# Nanobody variants against a Bacillales low copy number virion structural protein

The target is a low copy number virion structural protein from Bacillales.

Target sequence: MSGFAVSYVAGGRFDPPFMPTKRFPFIEGIRIEMSSSEPVVVHKYTVPQDAELISIAMAASRYYDTDYWGVKVNGKVLAKSIYTKDLPEGLYLMVVVPLKAGDEIELTYTNASQTGKAVWFNYQMLV

Starting nanobody, numbered sequentially along the chain: QVQLQESGGGLVQPGGSLRLSCAASGFTISDYIMSWVRQAPEKGLEWVSTILPIGGLTYYKDSVKGRFTVSRDNAKNTLYLQMNSLKPEDAAQYYCAREPALDANTGEYVADLRGQGTQVTVSS

Co-folded model of the target and the binder:
């Protein structure tokens, strides 16, 4: 299956949390490959320009419900313990995460199933 | 101030046993992914074993499965590695590590905190 559209319509918010200042979409994809002998793998992505992160899409060549992933931005936890399932999933933010050129997004995948696989993550940003 | 301090290394004959300890201070060990890694002379860091924070699930490098057991004592805030049936290839400096990972960019093993290590020597 090539490509999919990710959309989110926020309803029921009590505060106006989402105020993007940027308008042009920019998607950066990463691919992490791991063997059955690698219990945890990390990938560090350096943001190339000022941006606003709005979502992270995830896909894998194999899915196990014991595996999980997390995200840090400049060492600060954004998301932790997001378990994988039988199909592609993602992280959809109700508030943009502002980024500056040179910021680091650190993505950690815990291969608790101890299986060989590749995983793909797409950072969806506005620039 | 956060610290890890390994102990329990030494000289052992092949087939022997050692129990390594890693005392943690300044943080609660059960809140983090904790691992044992080792480094032989002229080699890079090698992953040995991991224990997850919740559930206490444990994982081992294939070459040590059935011989090594990782555990923790939350009351003492201490991580352990019980090493049985030791082989010459197990000789290395052993470190405990907090939040370890294989860095996909560099191929090197990293951690946000690591102790000074303890030496394990297996005579052959």

All structures and changes in binding described here are computed predictions, not experimental observations.

Variant 1. L102Y with N105S ranks far worse than the starting design. Both edits fall in the binder's CDR3 loop, which lies along a target strand. Before the edits, Leu102 rests against target Glu38 and shares backbone hydrogen bonds with target Val40 and Val42, while Asn105 hydrogen-bonds to the backbone of target Lys44. The variant has no reliably modelled binding position, so its contacts are unknown and neither edit can be singled out.

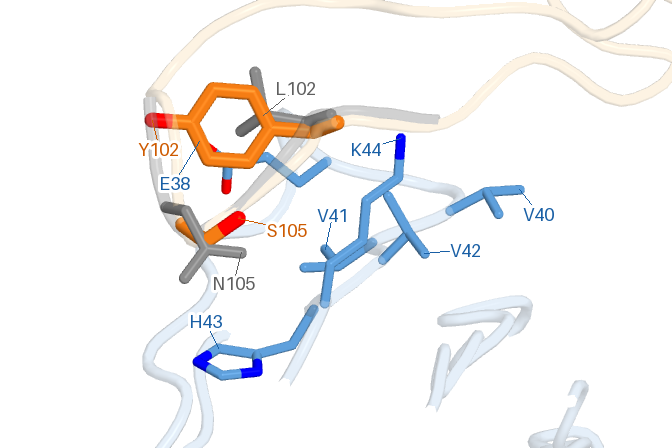
L102Y and N105S beside target Glu38 and Val40 to Lys44, with old side chains gray, new ones orange and target residues blue. Only one of the repeated predictions is pictured each time, with dashes for its possible hydrogen bonds; the discussion ignores those that don't recur across predictions.

Variant 2. I33T, in CDR1, ranks about the same as the starting design. Binder Ile33 only grazes target Tyr68 and Thr110, and the smaller, more polar threonine makes no lasting contact. There seems to be little here to lose.

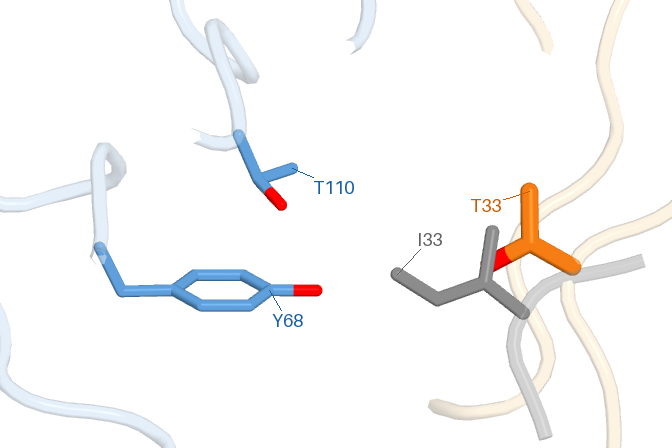
I33T with target Tyr68 and Thr110.

Variant 3. With L102F and N105E, the nanobody is predicted to bind far worse than the starting design. No dependable complex emerges, so the backbone bonds to target Val40, Val42 and Lys44 cannot be followed. A ring may crowd binder position 102, or glutamate may fail to replace Asn105 because it lacks an amide to donate a hydrogen bond. This pair does not separate those possibilities.

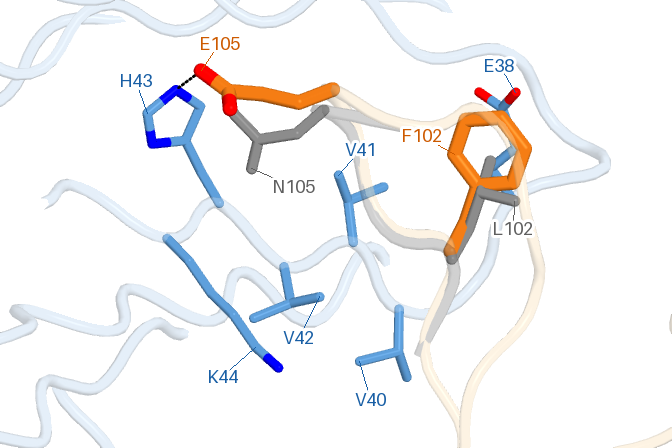
L102F and N105E with target Glu38 and Val40 to Lys44.

Variant 4. A101F leaves the ranking essentially level with the starting design. Ala101 in CDR3 sits against target Val40, Val41 and Val42. Phenylalanine keeps Val40 and Val42, while binder Leu102 picks up Val41 and binder Asp103 loses Val42. This hydrophobic patch appears to accommodate the ring by redistributing contacts, without a net gain.

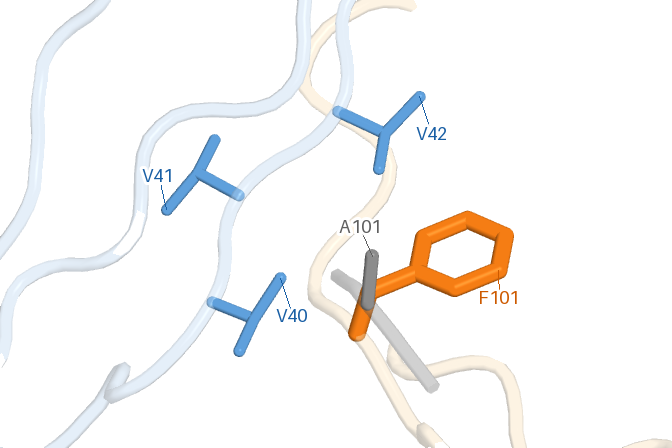
A101F with target Val40, Val41 and Val42.

Variant 5. Y59I, in CDR2, ranks far better than the starting design and is carried forward in the best design so far. Tyrosine lies against target Ala112 and Gln114, whereas isoleucine meets Pro39 and Gln114, spanning two target loops. Binder Leu52 also gains contact with target Thr110. A compact, branched hydrocarbon plausibly suits the nonpolar proline ring and lets CDR2 settle closer to the target.

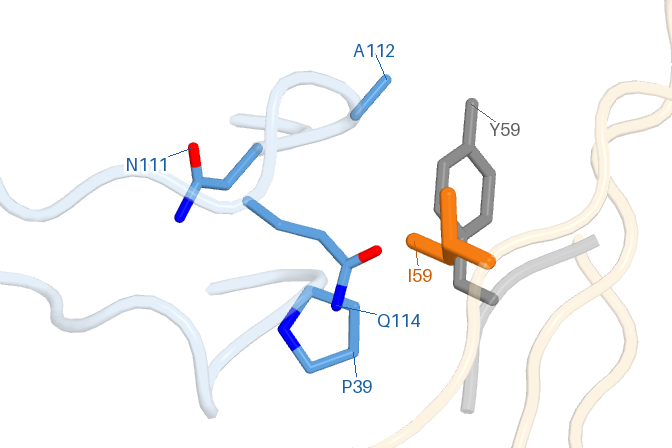
Y59I with target Pro39, Asn111, Ala112 and Gln114.

Variant 6. P100E ranks about level with the best design so far and is not kept. Proline and glutamate alike only brush target Val40 from this CDR3 position, which probably explains why the added charge matters so little.

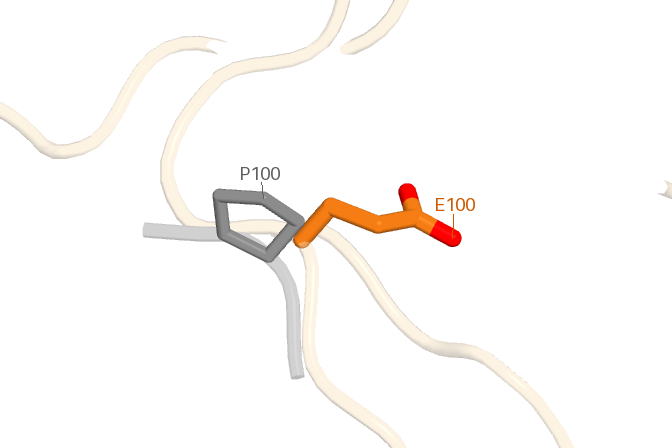
P100E, with no target residue near enough to be drawn.

Variant 7. Together, A101P and A104S rank far worse than the best design so far. Binder Ala101 covers target Val40 to Val42, and Ala104 touches target His43 while bonding backbone to backbone with Val42. The edited nanobody cannot be placed with confidence. Proline could distort this stretch of CDR3, or serine could bring a hydroxyl into a snug site, but neither is tested alone.

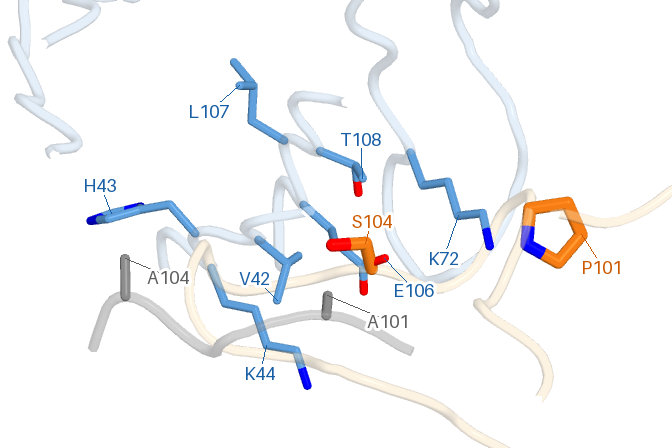
A101P and A104S laid onto the earlier design's pose, with target residues including Val42, His43 and Lys44.

Variant 8. A104F with Y109K is predicted to bind far worse than the best design so far. In CDR3, Ala104 lies against target Val42 and His43, and Tyr109 hydrogen-bonds to the backbone of target Ser37. No trustworthy pose shows what replaces these contacts. A phenyl ring may be too large where the backbones meet, although the lysine could also contribute.

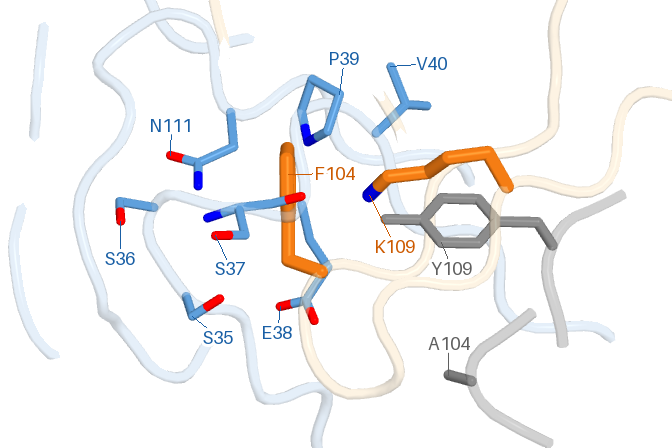
A104F and Y109K laid onto the earlier design's pose, with target Ser35 to Val40 and Asn111.

Variant 9. L57V with L102F ranks much the same as the best design so far, and neither edit is kept. In CDR2, valine gives up the faint contact of Leu57 with target Ala112. Binder Phe102 retains target Glu38 and the backbone bonds to Val40 and Val42, and takes over Val41 from binder Ala101. Phenylalanine can therefore fit here, which casts suspicion on N105E in variant 3, though the surrounding sequence differs.

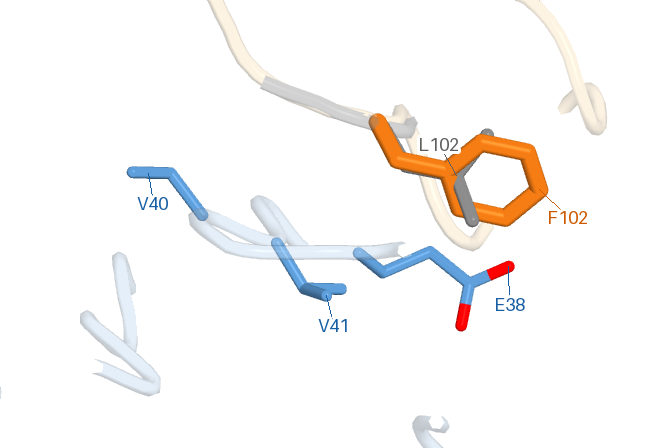
L102F with target Glu38, Val40 and Val41.

Variant 10. P100L with A101T ranks worse than the best design so far. Leucine, like proline, hardly reaches target Val40, while threonine keeps target Val40 and Val42 but loses Val41. Its hydroxyl may suit the valines poorly, although the leucine could also affect the loop's shape. Losing Val41 is a weak explanation alone, since binder position 101 gives it up harmlessly in variants 4 and 9.

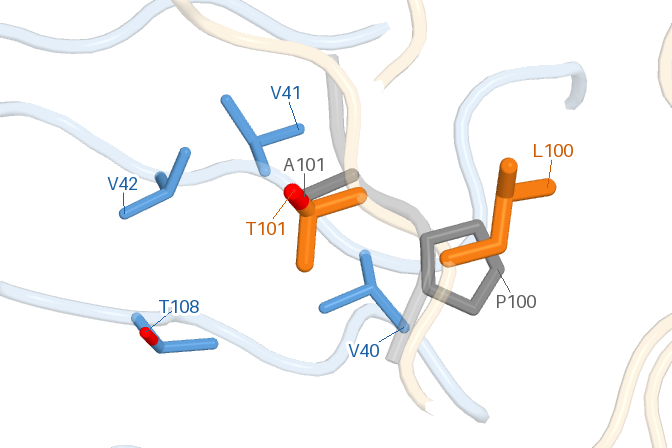
P100L and A101T with target Val40 to Val42 and Thr108.

Variant 11. Combining A101W and N105W gives a design that ranks far worse than the best design so far. Bulky indoles replace the methyl group facing target Val40 to Val42 and the amide bonded to target Lys44, and no convincing complex results. The earlier tolerance of binder Phe101 points tentatively toward N105W, but tryptophan is larger still.

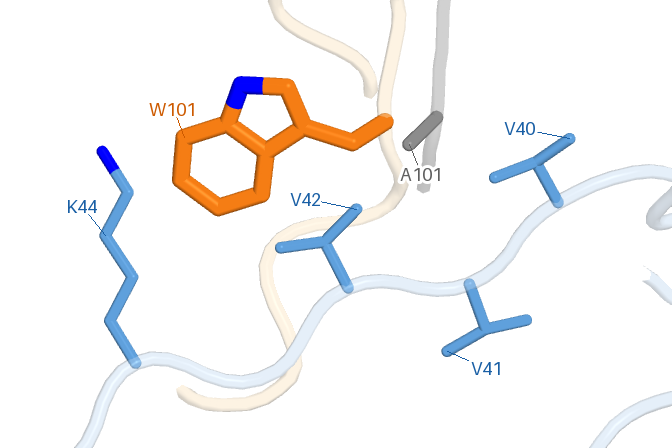
A101W with target Val40 to Val42 and Lys44.

Variant 12. Y109Q makes no appreciable difference in rank, so the best design so far stands. The hydrogen bond from binder Tyr109 to the backbone of target Ser37 disappears, and glutamine finds no stable partner. That bond appears dispensable, so its loss alone is unlikely to explain variant 8.

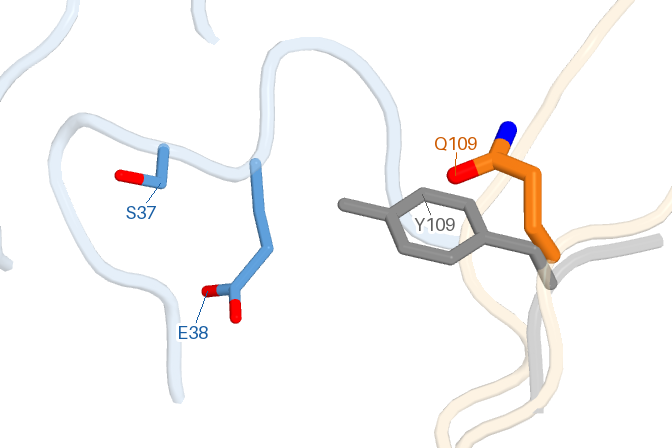
Y109Q with target Ser37 and Glu38.

Variant 13. T50R with N105L ranks far worse than the best design so far. Thr50 in CDR2 only skims target Pro39, while binder Asn105 bonds to the backbone of target Lys44. The variant's placement is uncertain. Leucine's side chain cannot make that bond, and a long, charged arginine may not fit beside the proline, so either edit could be responsible.

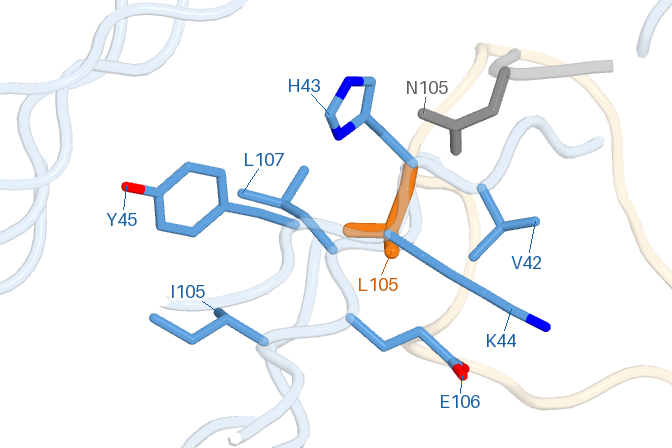
N105L laid onto the earlier design's pose, with target residues including Val42 to Tyr45.

Variant 14. I59H is predicted to bind far worse than the best design so far. Histidine keeps target Gln114, contacts Ala112 and even hydrogen-bonds to its backbone, but it gives up the isoleucine's contact with target Pro39. Like the original tyrosine, it is a flat ring with a polar group that misses the proline. Nonpolar packing on Pro39 thus seems to be worth more than an extra hydrogen bond.

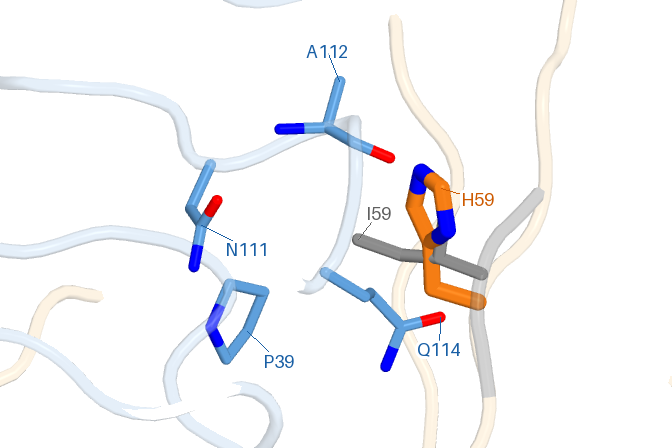
I59H with target Pro39, Asn111, Ala112 and Gln114.

Variant 15. The pair L52R and I59V ranks far worse than the best design so far. Beforehand, binder Leu52 leans on target Thr110 and Ile59 on target Pro39 and Gln114; afterward, no pose is reliable. Valine may be too short to span those loops, or arginine may be costly to bury where leucine sits.

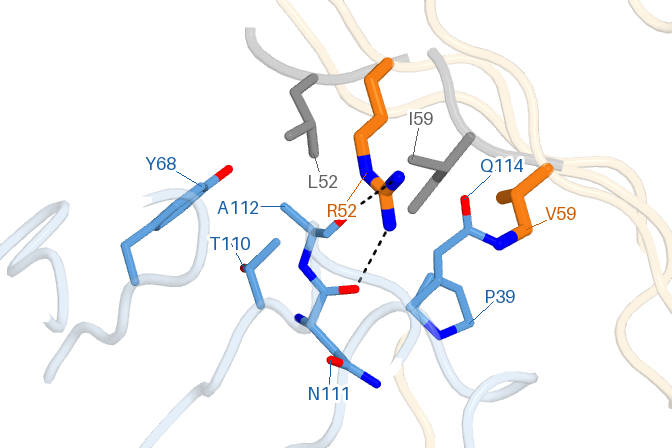
L52R and I59V with target residues including Pro39, Thr110 and Gln114.

Variant 16. With L102P and N105L, predicted binding is far worse than for the best design so far. Proline has no backbone NH, so it cannot fully reproduce the pairing of binder Leu102 with target Val40 and Val42. Leucine again removes the amide that reaches target Lys44. Both are plausible causes, but there is no credible complex in which to check them.

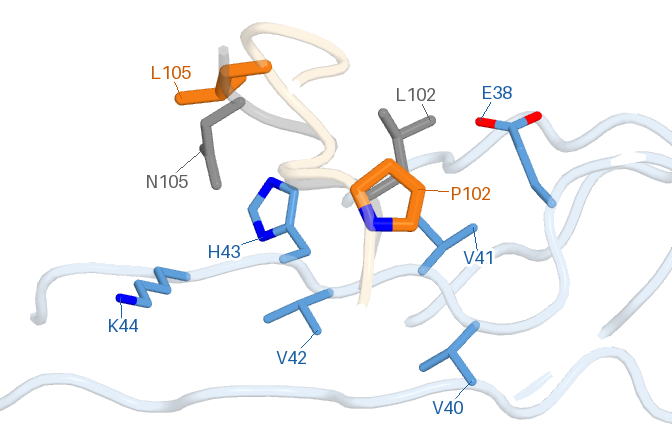
L102P and N105L with target Glu38 and Val40 to Lys44.

Variant 17. I59D with Y109K ranks far worse than the best design so far. Charged residues replace the binder's contacts with target Pro39, Gln114 and Ser37, and the binding position is left unresolved. Aspartate looks ill suited to the nonpolar contact at position 59. However, Y109K also appears in variant 8, so the lysine cannot be cleared.

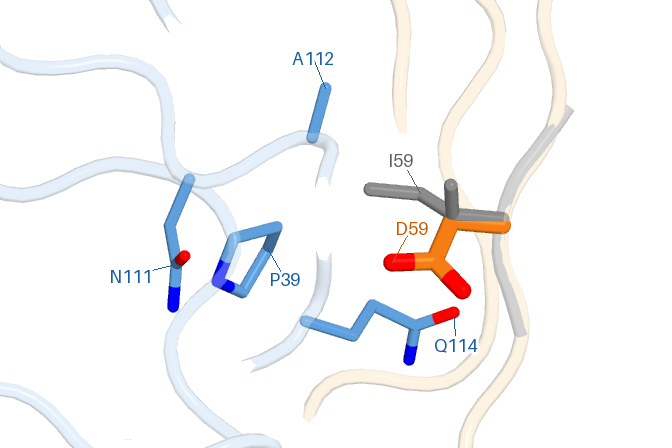
I59D laid onto the earlier design's pose, with target Pro39, Asn111, Ala112 and Gln114.

Variant 18. I54K with P100F ranks better than the best design so far, and both edits are kept. In CDR2, Ile54 lightly touches target Ser81, and lysine grazes both Ser81 and Tyr83. Binder Phe100 remains as marginal to target Val40 as the proline it replaces. Elsewhere, binder Asn105 gains packing against target Lys44, while Ala101 loses target Val41. A small shift in CDR3 may help, but these contacts do not clearly explain the gain or assign it to either edit.

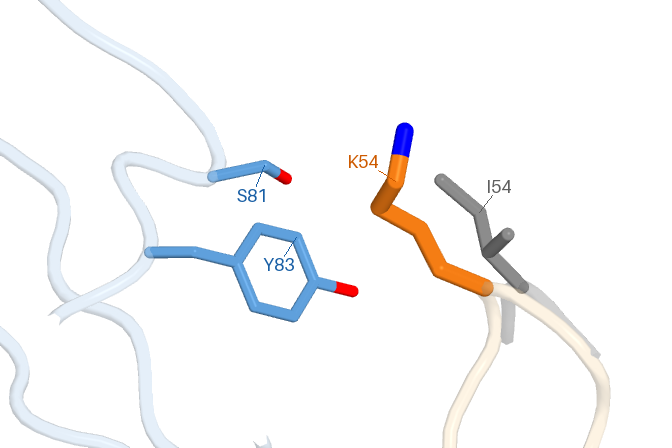
I54K with target Ser81 and Tyr83.

The best design overall is variant 18, which carries I54K, Y59I and P100F. It is predicted to bind far better than the starting design, and its interface is modelled with confidence.

Final sequence: QVQLQESGGGLVQPGGSLRLSCAASGFTISDYIMSWVRQAPEKGLEWVSTILPKGGLTIYKDSVKGRFTVSRDNAKNTLYLQMNSLKPEDAAQYYCAREFALDANTGEYVADLRGQGTQVTVSS

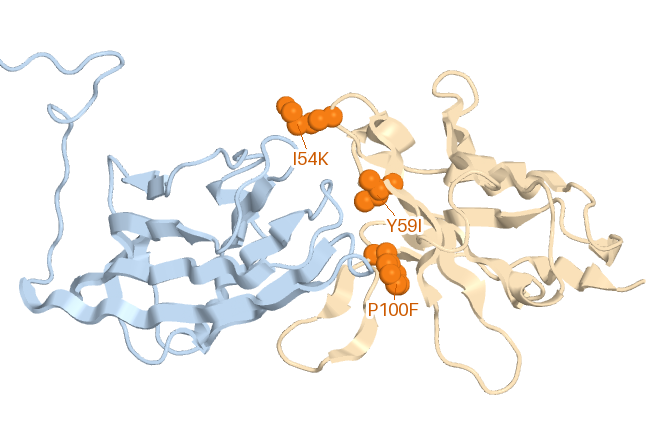
The final complex, with the target pale blue, the binder pale orange and the I54K, Y59I and P100F side chains as orange spheres.

The predictions favor a binder whose CDR3 pairs with the target strand from Val40 to Lys44. Binder Leu102 and Ala104 supply the backbone hydrogen bonds, Ala101 and Asp103 pack alongside, and Asn105 holds target Lys44. Position 101 accepts alanine or phenylalanine, and position 102 leucine or phenylalanine, with no predicted gain from the extra bulk. A small alanine at 104 and the amide of asparagine at 105 are the safest choices, since every variant replacing either ranks far worse, though always with a second edit. With the same caveat, proline at 101 or 102 is best avoided.

The target loops bearing Pro39, Ala112 and Gln114 favor a branched, nonpolar isoleucine at binder position 59, the clearest preference shown by single edits. Tyrosine and histidine rank far worse there, as do valine and aspartate in paired edits. In the final model, binder Trp47 also covers target Ser37 and Pro39, Leu52 meets target Thr110, Ile33 meets target Val40, and the Tyr60 backbone bonds to target Gln114. Binder positions 33, 57, 100 and 109 tolerate some change, and Lys54 with Phe100 is favored as a pair. Arginine at 50 or 52 and lysine at 109 remain suspect, and the predictions argue against trading the nonpolar contact on target Pro39 for a polar one nearby.